# Reshaping a minibinder against an archaeal S1 domain

A tryptophan on a loop stood out at this binding site, among tyrosines, phenylalanines and scattered charged residues. The target was the S1 motif domain of translation initiation factor 2 subunit alpha from Saccharolobus islandicus, and the binder was an 85-residue miniprotein.

Target sequence: GEILIATVKQVFDYGSYVTLDEYGGLQAFLPWSEVSSKWVKNIRDVLKENRKVVVKVIRVDRRKGTVDVSLK

Starting binder: GSMREALERILRRAREAVERGDEEVVFEDELGYDIRLNPRKVVEVLEEYLASGLSAEEMKKLLGPEEVAILGFAIEEAKRIVAQQ

The two are predicted to dock like this:
Amino acid sequence: GEILIATVKQVFDYGSYVTLDEYGGLQAFLPWSEVSSKWVKNIRDVLKENRKVVVKVIRVDRRKGTVDVSLK
Amino acid sequence: GSMREALERILRRAREAVERGDEEVVFEDELGYDIRLNPRKVVEVLEEYLASGLSAEEMKKLLGPEEVAILGFAIEEAKRIVAQQ
């Protein structure tokens, strides 16, 4: 549930890699399903590289060192 | 082709997940992130795509949002599989 500022780094049809500004640029993944509560066909209409977004951490996998985030 | 074979491997994994009754089929991307997909939707999208003869871009115009994400992922995953051979 932590709310953070992230910077969009790369956008795919299925999600986006972002960096968490408040954690020294730690990389996280934003799944497509977590971009909007509303129907969005083209994720690139919502997310642009180098734009800042407010995200919430939804999953941390310490074994793999991965973090998933959400815009919802 | 190699892309077709890679897509068929992805489809087979999704079919197996459907047979097991799994709510998700999980793929790991090259950076270690888990990509969690609805296996019934993966089967539906890839069967339609492989039968269609359309390019991925043409097919995406015919698909809804979840299905676009699925096809986009499958193409990227298939490329990764091919590149590792």

Every structure and binding effect described here was computed, not measured. Target residues are labelled as such; all other residues, and all mutations, belong to the binder.

## 1. p.Asp29Leu and p.Leu37Phe

Asp29, on the first strand, hydrogen-bonded to target Tyr17, while Leu37, on the second, had no lasting contact. Together the mutations were predicted to strengthen binding, and this variant became the running best.

Leu29 lay against target Tyr14 and Phe29, and Phe37 reached target Trp32. Tyr33 gained contact with target Val67, although Glu28 lost its salt bridge to target Lys64 and Leu31 left target Tyr17. Covering aromatic rings with nonpolar side chains probably outweighed those losses.

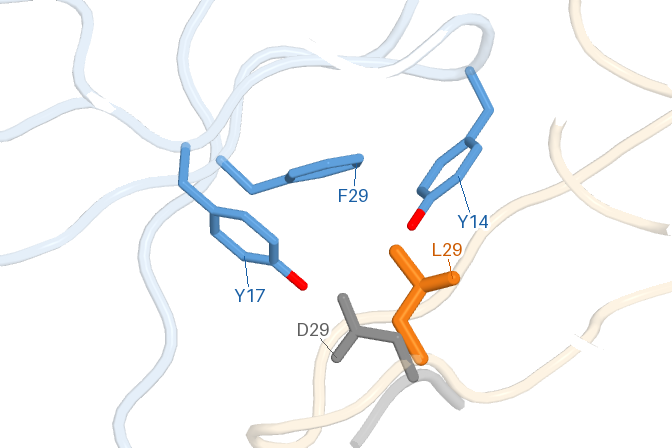
The p.Asp29Leu site, with the old side chain in gray, the new one in orange, and target Tyr14, Tyr17 and Phe29 in blue. Throughout, dashed lines are the polar contacts of just the one model drawn; the text counts only contacts that most of the models share.

## 2. p.Ala69Phe and p.Glu76Gln

On the fourth helix, Ala69 nestled against target Tyr14 and Trp32, and Glu76 also touched that tyrosine. Predicted affinity was far lower, so both mutations were dropped.

Phe69 met target Asp13, Trp32 and Ile43 but lost target Tyr14, to which Gln76 now hydrogen-bonded. The ring may have been too large for the space alanine had occupied, though its effect was not isolated.

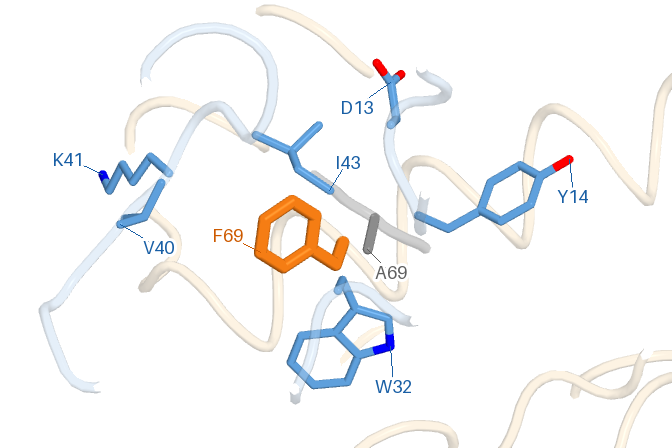
The p.Ala69Phe site among target Asp13, Tyr14, Trp32 and Ile43.

## 3. p.Tyr33Leu and p.Glu66Thr

Tyr33, on the second strand, contacted target Tyr17, Ala28, Phe29, Thr66 and Val67, and hydrogen-bonded to the target backbone at Gln27 and Val67. Glu66, on the fourth helix, leaned on target Trp32. The variant scored far below the running best and was discarded.

It could not be placed reliably on the target. Leucine lacks both the ring and the hydroxyl of tyrosine, so a lost anchor was plausible, but Thr66 may also have contributed.

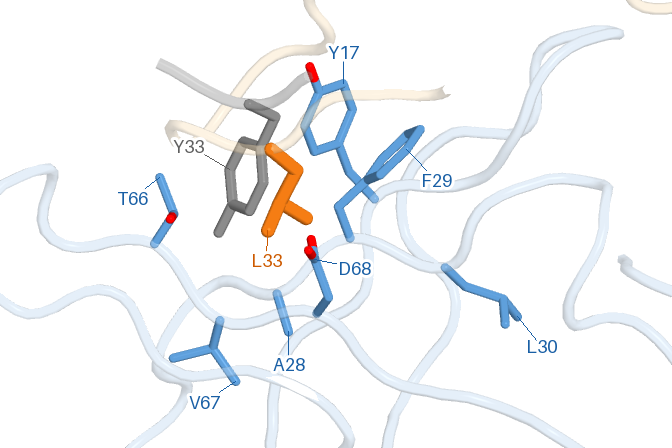
The p.Tyr33Leu variant laid onto the earlier design's pose, near target Tyr17, Phe29, Thr66 and Val67.

## 4. p.Val68Gly

Val68, on the fourth helix, rested against target Asp13. Predicted affinity was about unchanged, and valine stayed.

Glycine only grazed that aspartate, suggesting that the valine's contact added little.

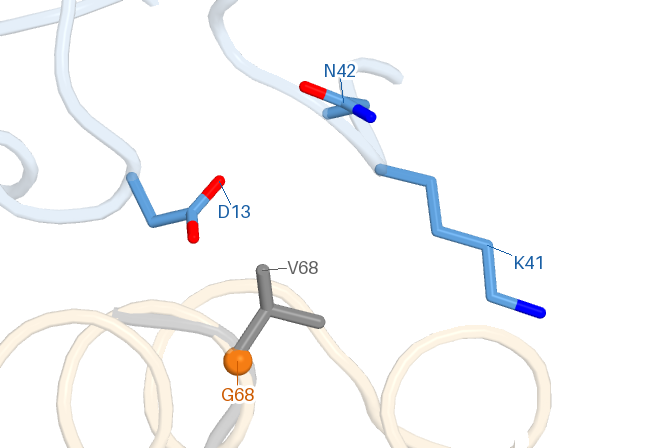
The p.Val68Gly site beside target Asp13, Lys41 and Asn42.

## 5. p.Ala69Val

This mutation added two carbons where Ala69 met target Tyr14 and Trp32. It was predicted to weaken binding greatly and was rejected.

Val69 still touched both rings, but neighboring contacts shifted: Glu66 lost target Trp32, and Ile35 lost target Phe29. A branched side chain, also less suited to a helix, probably disturbed a close fit.

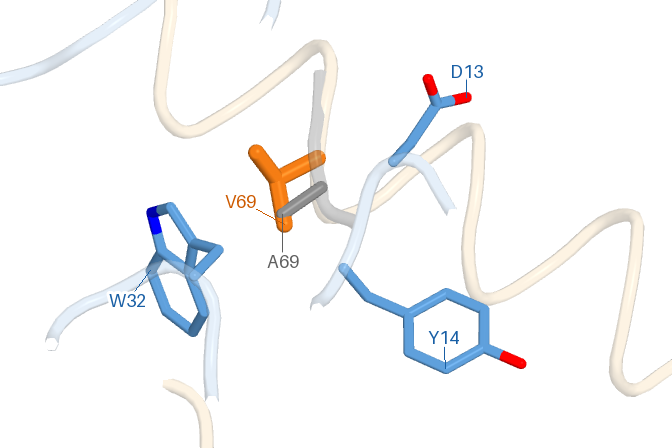
The p.Ala69Val site with target Asp13, Tyr14 and Trp32.

## 6. p.Gly32Ser and p.Asp34Gly

On the second strand, Gly32 brushed target Lys64 and Thr66, and Asp34 formed a salt bridge with that lysine. The pair was expected to reduce affinity sharply and was not kept.

No dependable arrangement of the complex emerged. Losing the charge pair, loosening the strand or crowding position 32 could each have been responsible.

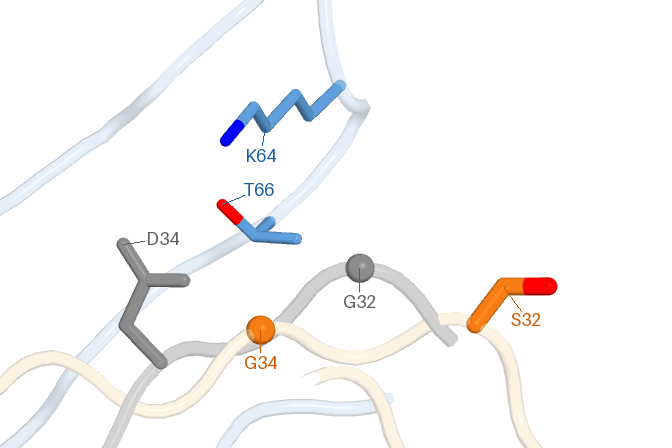
The p.Gly32Ser and p.Asp34Gly sites near target Lys64 and Thr66.

## 7. p.Leu31Met

Leu31, in the loop between the strands, made only glancing contact with target Gln27 and Thr66. The variant scored about level with the running best, which remained in place.

Met31 settled against target Tyr17 and Gln27. The cost of ordering its flexible chain may have offset the added contact.

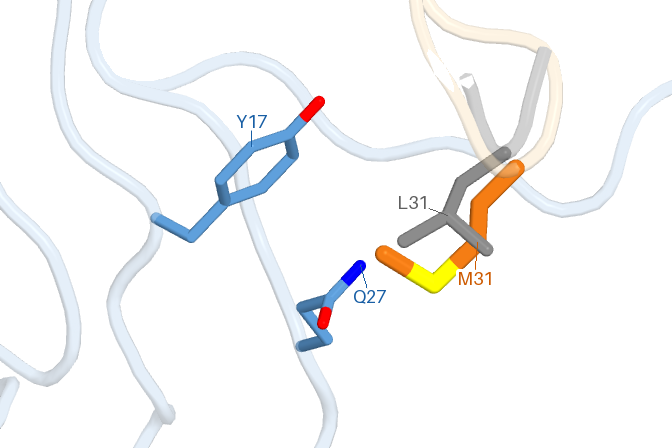
The p.Leu31Met site with target Tyr17 and Gln27.

## 8. p.Leu31Pro and p.Ala69Ser

Leu31 skimmed target Gln27 and Thr66, whereas Ala69 fitted closely against target Tyr14 and Trp32. This variant was predicted to bind much more weakly and was set aside.

Its position on the target was uncertain. Proline might have distorted the loop leading to Tyr33, and serine might have been too polar for its aromatic surroundings.

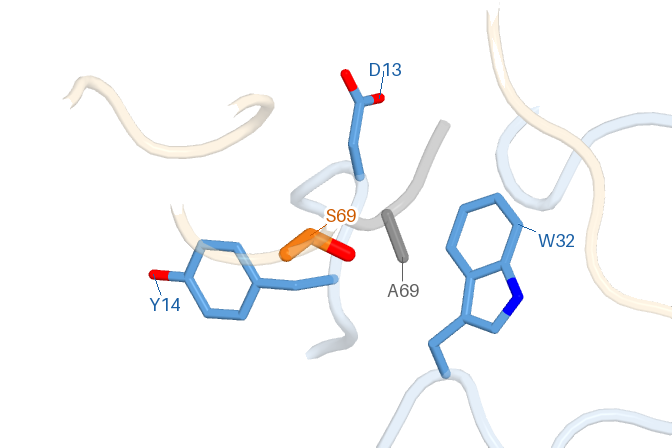
The p.Ala69Ser site beside target Asp13, Tyr14 and Trp32.

## 9. p.Leu62Lys and p.Gly64Ser

Leu62, on the third helix, had no persistent target contact, and Gly64, in the following loop, lay just within reach of target Lys41. Predicted affinity was higher, and both mutations were carried forward.

Neither new residue engaged the target steadily, but Lys61 and Leu63 gained backbone hydrogen bonds to target Lys41. The benefit therefore seemed indirect, perhaps through a better-positioned loop, and could not be assigned to either mutation alone.

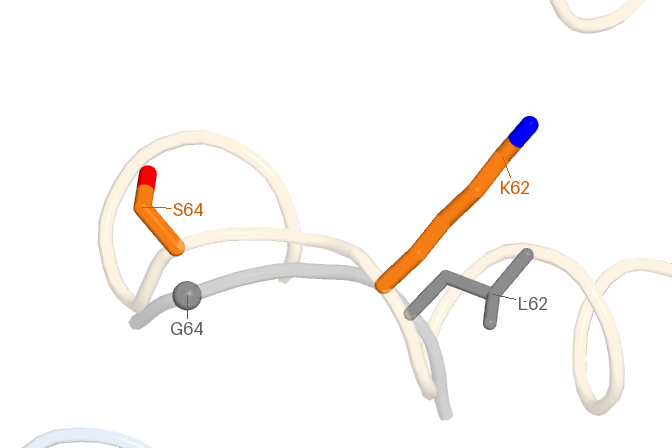
The p.Gly64Ser and p.Leu62Lys sites, with no target residue close enough to draw.

## 10. p.Asp34Trp and p.Gly72Lys

Asp34 paired with target Lys64, while Gly72, on the fourth helix, lightly touched target Asp13 and Tyr14. The mutations were predicted to weaken binding severely, and neither was retained.

The modelled complex was too uncertain to read. Removing the aspartate's charge, or adding bulk where glycine had approached the target, may have spoiled the fit.

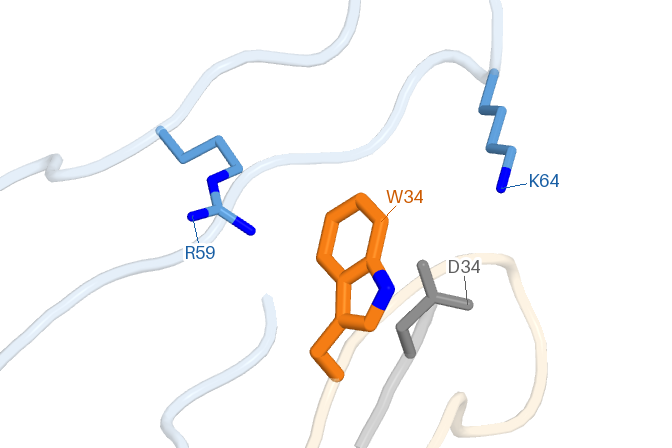
The p.Asp34Trp site near target Arg59 and Lys64.

## 11. p.Leu31Phe

Leu31 still had only marginal contact with target Gln27 and Thr66. With phenylalanine there, the variant was predicted to bind more tightly and became the running best.

Phe31 pressed against target Tyr17 and Gln27. Methionine had reached the same partners without benefit, so the advantage probably came from a rigid, flat ring meeting the tyrosine.

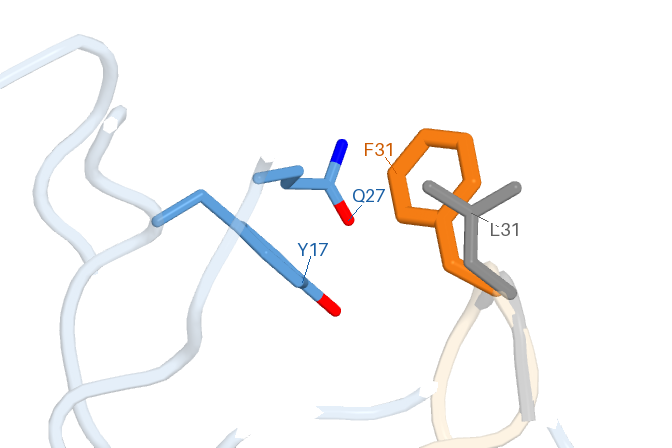
The p.Leu31Phe site with target Tyr17 and Gln27.

## 12. p.Glu76Asp

Glu76 lay along target Phe12 and Tyr14. Shortening it left predicted affinity much the same, and glutamate was retained.

Asp76 kept only the tyrosine contact, while Glu30 gained a backbone hydrogen bond to target Tyr17. These changes were presumably minor or cancelled out.

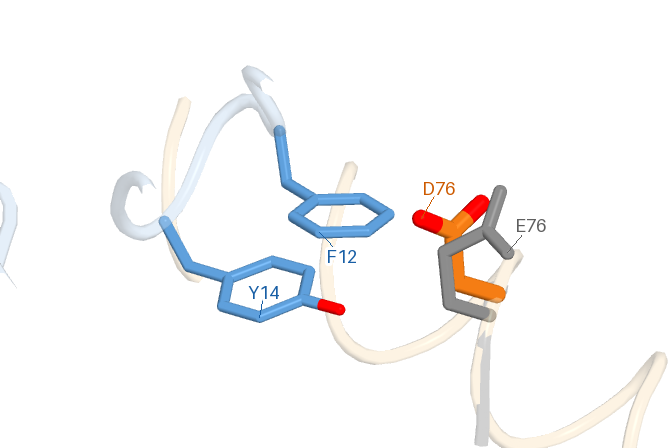
The p.Glu76Asp site beside target Phe12 and Tyr14.

## 13. p.Leu29Phe and p.Phe73Gly

Leu29 bridged target Tyr14 and Phe29, and Phe73, on the fourth helix, also covered that tyrosine. The variant scored far below the running best and went no further.

The new ring at position 29 contacted only target Tyr14, which Gly73 scarcely reached. The backbone hydrogen bonds to target Lys41 also disappeared. A poorly fitting ring, lost cover or a less stable helix could have explained the drop.

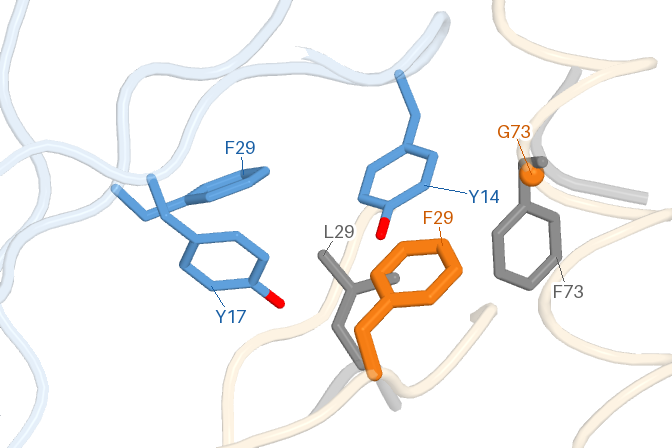
The p.Leu29Phe and p.Phe73Gly sites with target Tyr14, Tyr17 and Phe29.

## 14. p.Glu30Pro

Glu30, on the first strand, made faint contact with target Tyr17. Proline was expected to leave affinity essentially unaltered and was not adopted.

Its backbone hydrogen-bonded to that tyrosine, a reminder that an extra bond need not bring a net gain.

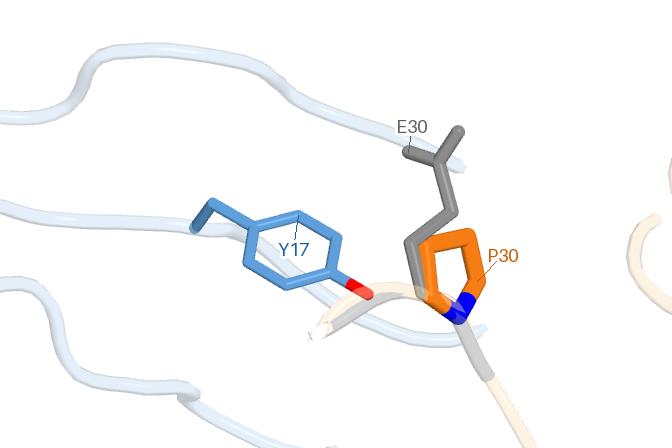
The p.Glu30Pro site next to target Tyr17.

## 15. p.Phe31Leu and p.Phe37Leu

Phe31 contacted target Tyr17 and Gln27, and Phe37 contacted target Trp32. With both returned to leucine, predicted affinity was far lower, so the rings stayed.

Leu31 merely brushed target Gln27 and Thr66, and Leu37 hardly reached the tryptophan. Variant 11 had isolated the value of Phe31; this result was consistent with a contribution from Phe37 too.

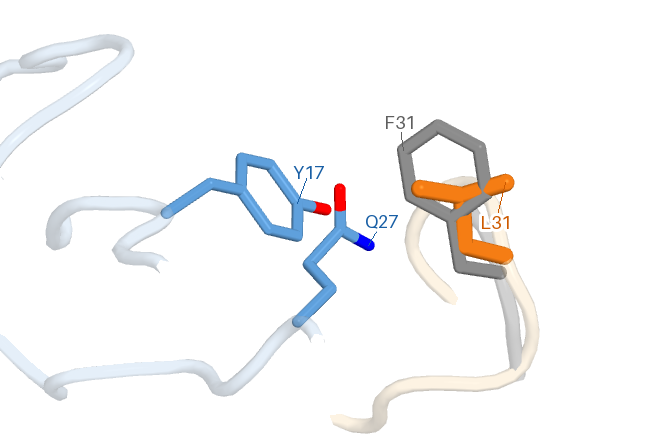
The p.Phe31Leu site with target Tyr17 and Gln27.

## 16. p.Leu29Asp and p.Phe31Leu

Leu29 covered target Tyr14 and Phe29, next to Phe31 on target Tyr17 and Gln27. Restoring the starting residues was expected to reduce affinity, and the running best stood.

Asp29 hydrogen-bonded to target Tyr17, which Leu31 also touched, and Glu28 regained its salt bridge. However, Tyr33 lost target Val67 and Phe37 lost target Trp32. The recovered polar contacts apparently did not repay the lost packing.

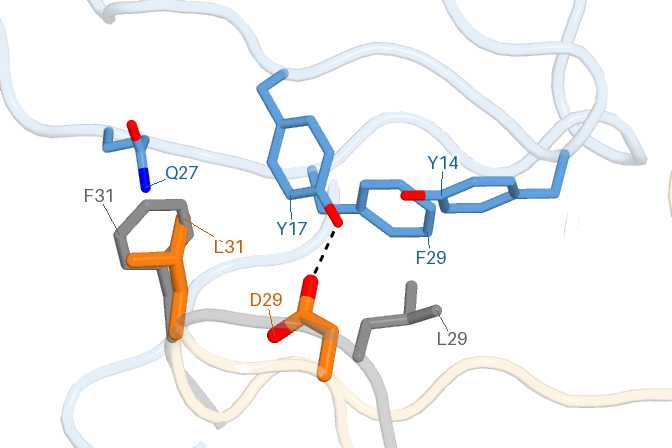
The p.Phe31Leu and p.Leu29Asp sites among target Tyr14, Tyr17, Gln27 and Phe29.

## 17. p.Asp22Glu and p.Ala69Ser

Asp22 sat in a loop without regular target contact, while Ala69 faced target Tyr14 and Trp32. The variant was predicted to bind more weakly and was dropped.

Ser69 kept both contacts and hydrogen-bonded to the backbone of target Asp13, but Glu76 lost target Phe12. The cost of burying a hydroxyl was a plausible cause, although an effect of Glu22 could not be excluded.

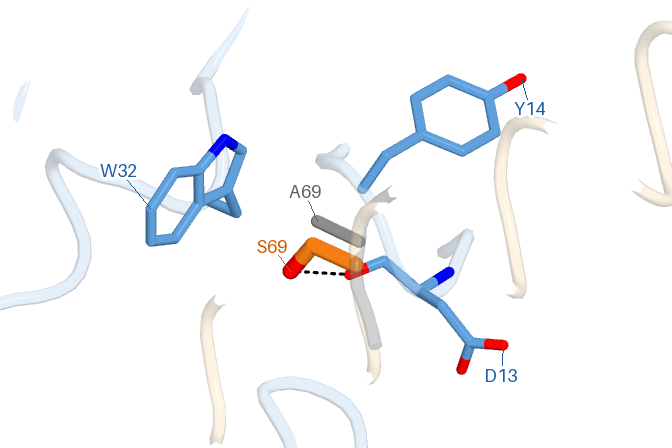
The p.Ala69Ser site with target Asp13, Tyr14 and Trp32.

## 18. p.Phe31Met and p.Glu76Pro

Phe31 rested on target Tyr17 and Gln27, and Glu76 on target Phe12 and Tyr14. This variant scored below the running best and was not kept.

Met31 preserved both partners, whereas Pro76 made no sustained contact. The missing ring probably mattered, given variants 7 and 11, and proline may also have disrupted the helix.

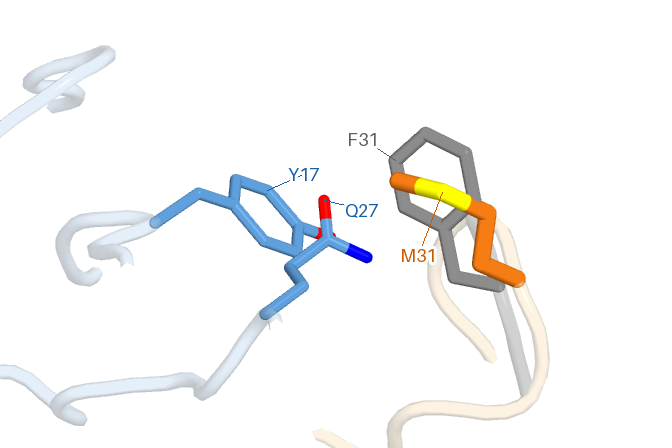
The p.Phe31Met site beside target Tyr17 and Gln27.

## The resulting design

The best design overall was variant 11, carrying p.Asp29Leu, p.Leu31Phe, p.Leu37Phe, p.Leu62Lys and p.Gly64Ser. Its predicted affinity was far higher than that of the starting binder, and its interface was modelled with confidence.

Final binder: GSMREALERILRRAREAVERGDEEVVFELEFGYDIRFNPRKVVEVLEEYLASGLSAEEMKKKLSPEEVAILGFAIEEAKRIVAQQ

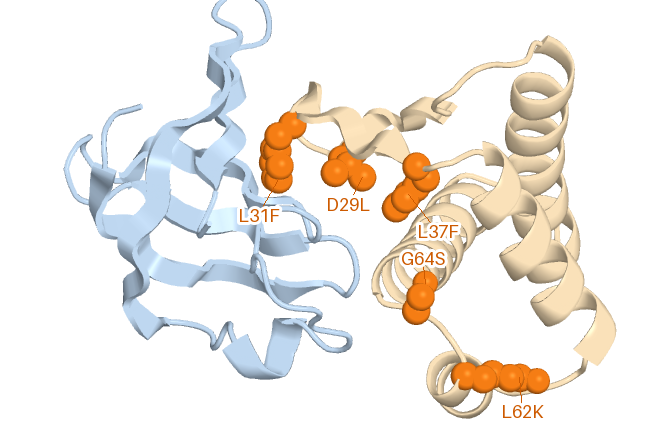
The whole final complex, with the target in pale blue, the binder in pale orange and the side chains that differ from the start as orange spheres.

## What this target wants from a binder

The predictions favored nonpolar cover for the target's aromatic residues: leucine at binder position 29 against target Tyr14 and Phe29, and phenylalanines at 31, 37 and 73 against target Tyr17, Trp32 and Tyr14, respectively. Tyr33 appeared to anchor the strand through broad packing and hydrogen bonds to the target backbone. Of these positions, only 31 was tested alone.

Small, nonpolar alanine was preferred at position 69. Around this core, the favored design paired Asp34 with target Lys64 and Lys60 with target Asp13, and offered backbone hydrogen bonds from positions 61 and 63 to target Lys41. Positions 30, 68 and 76 each tolerated a substitution without gain.

The predictions disfavored added bulk at 69 and loss of the ring at 31. On the less direct evidence of paired mutations, they also argued against serine at 69, removing Tyr33, Asp34, Phe37 or Phe73, enlarging Gly32 or Gly72, and placing proline at 31 or 76.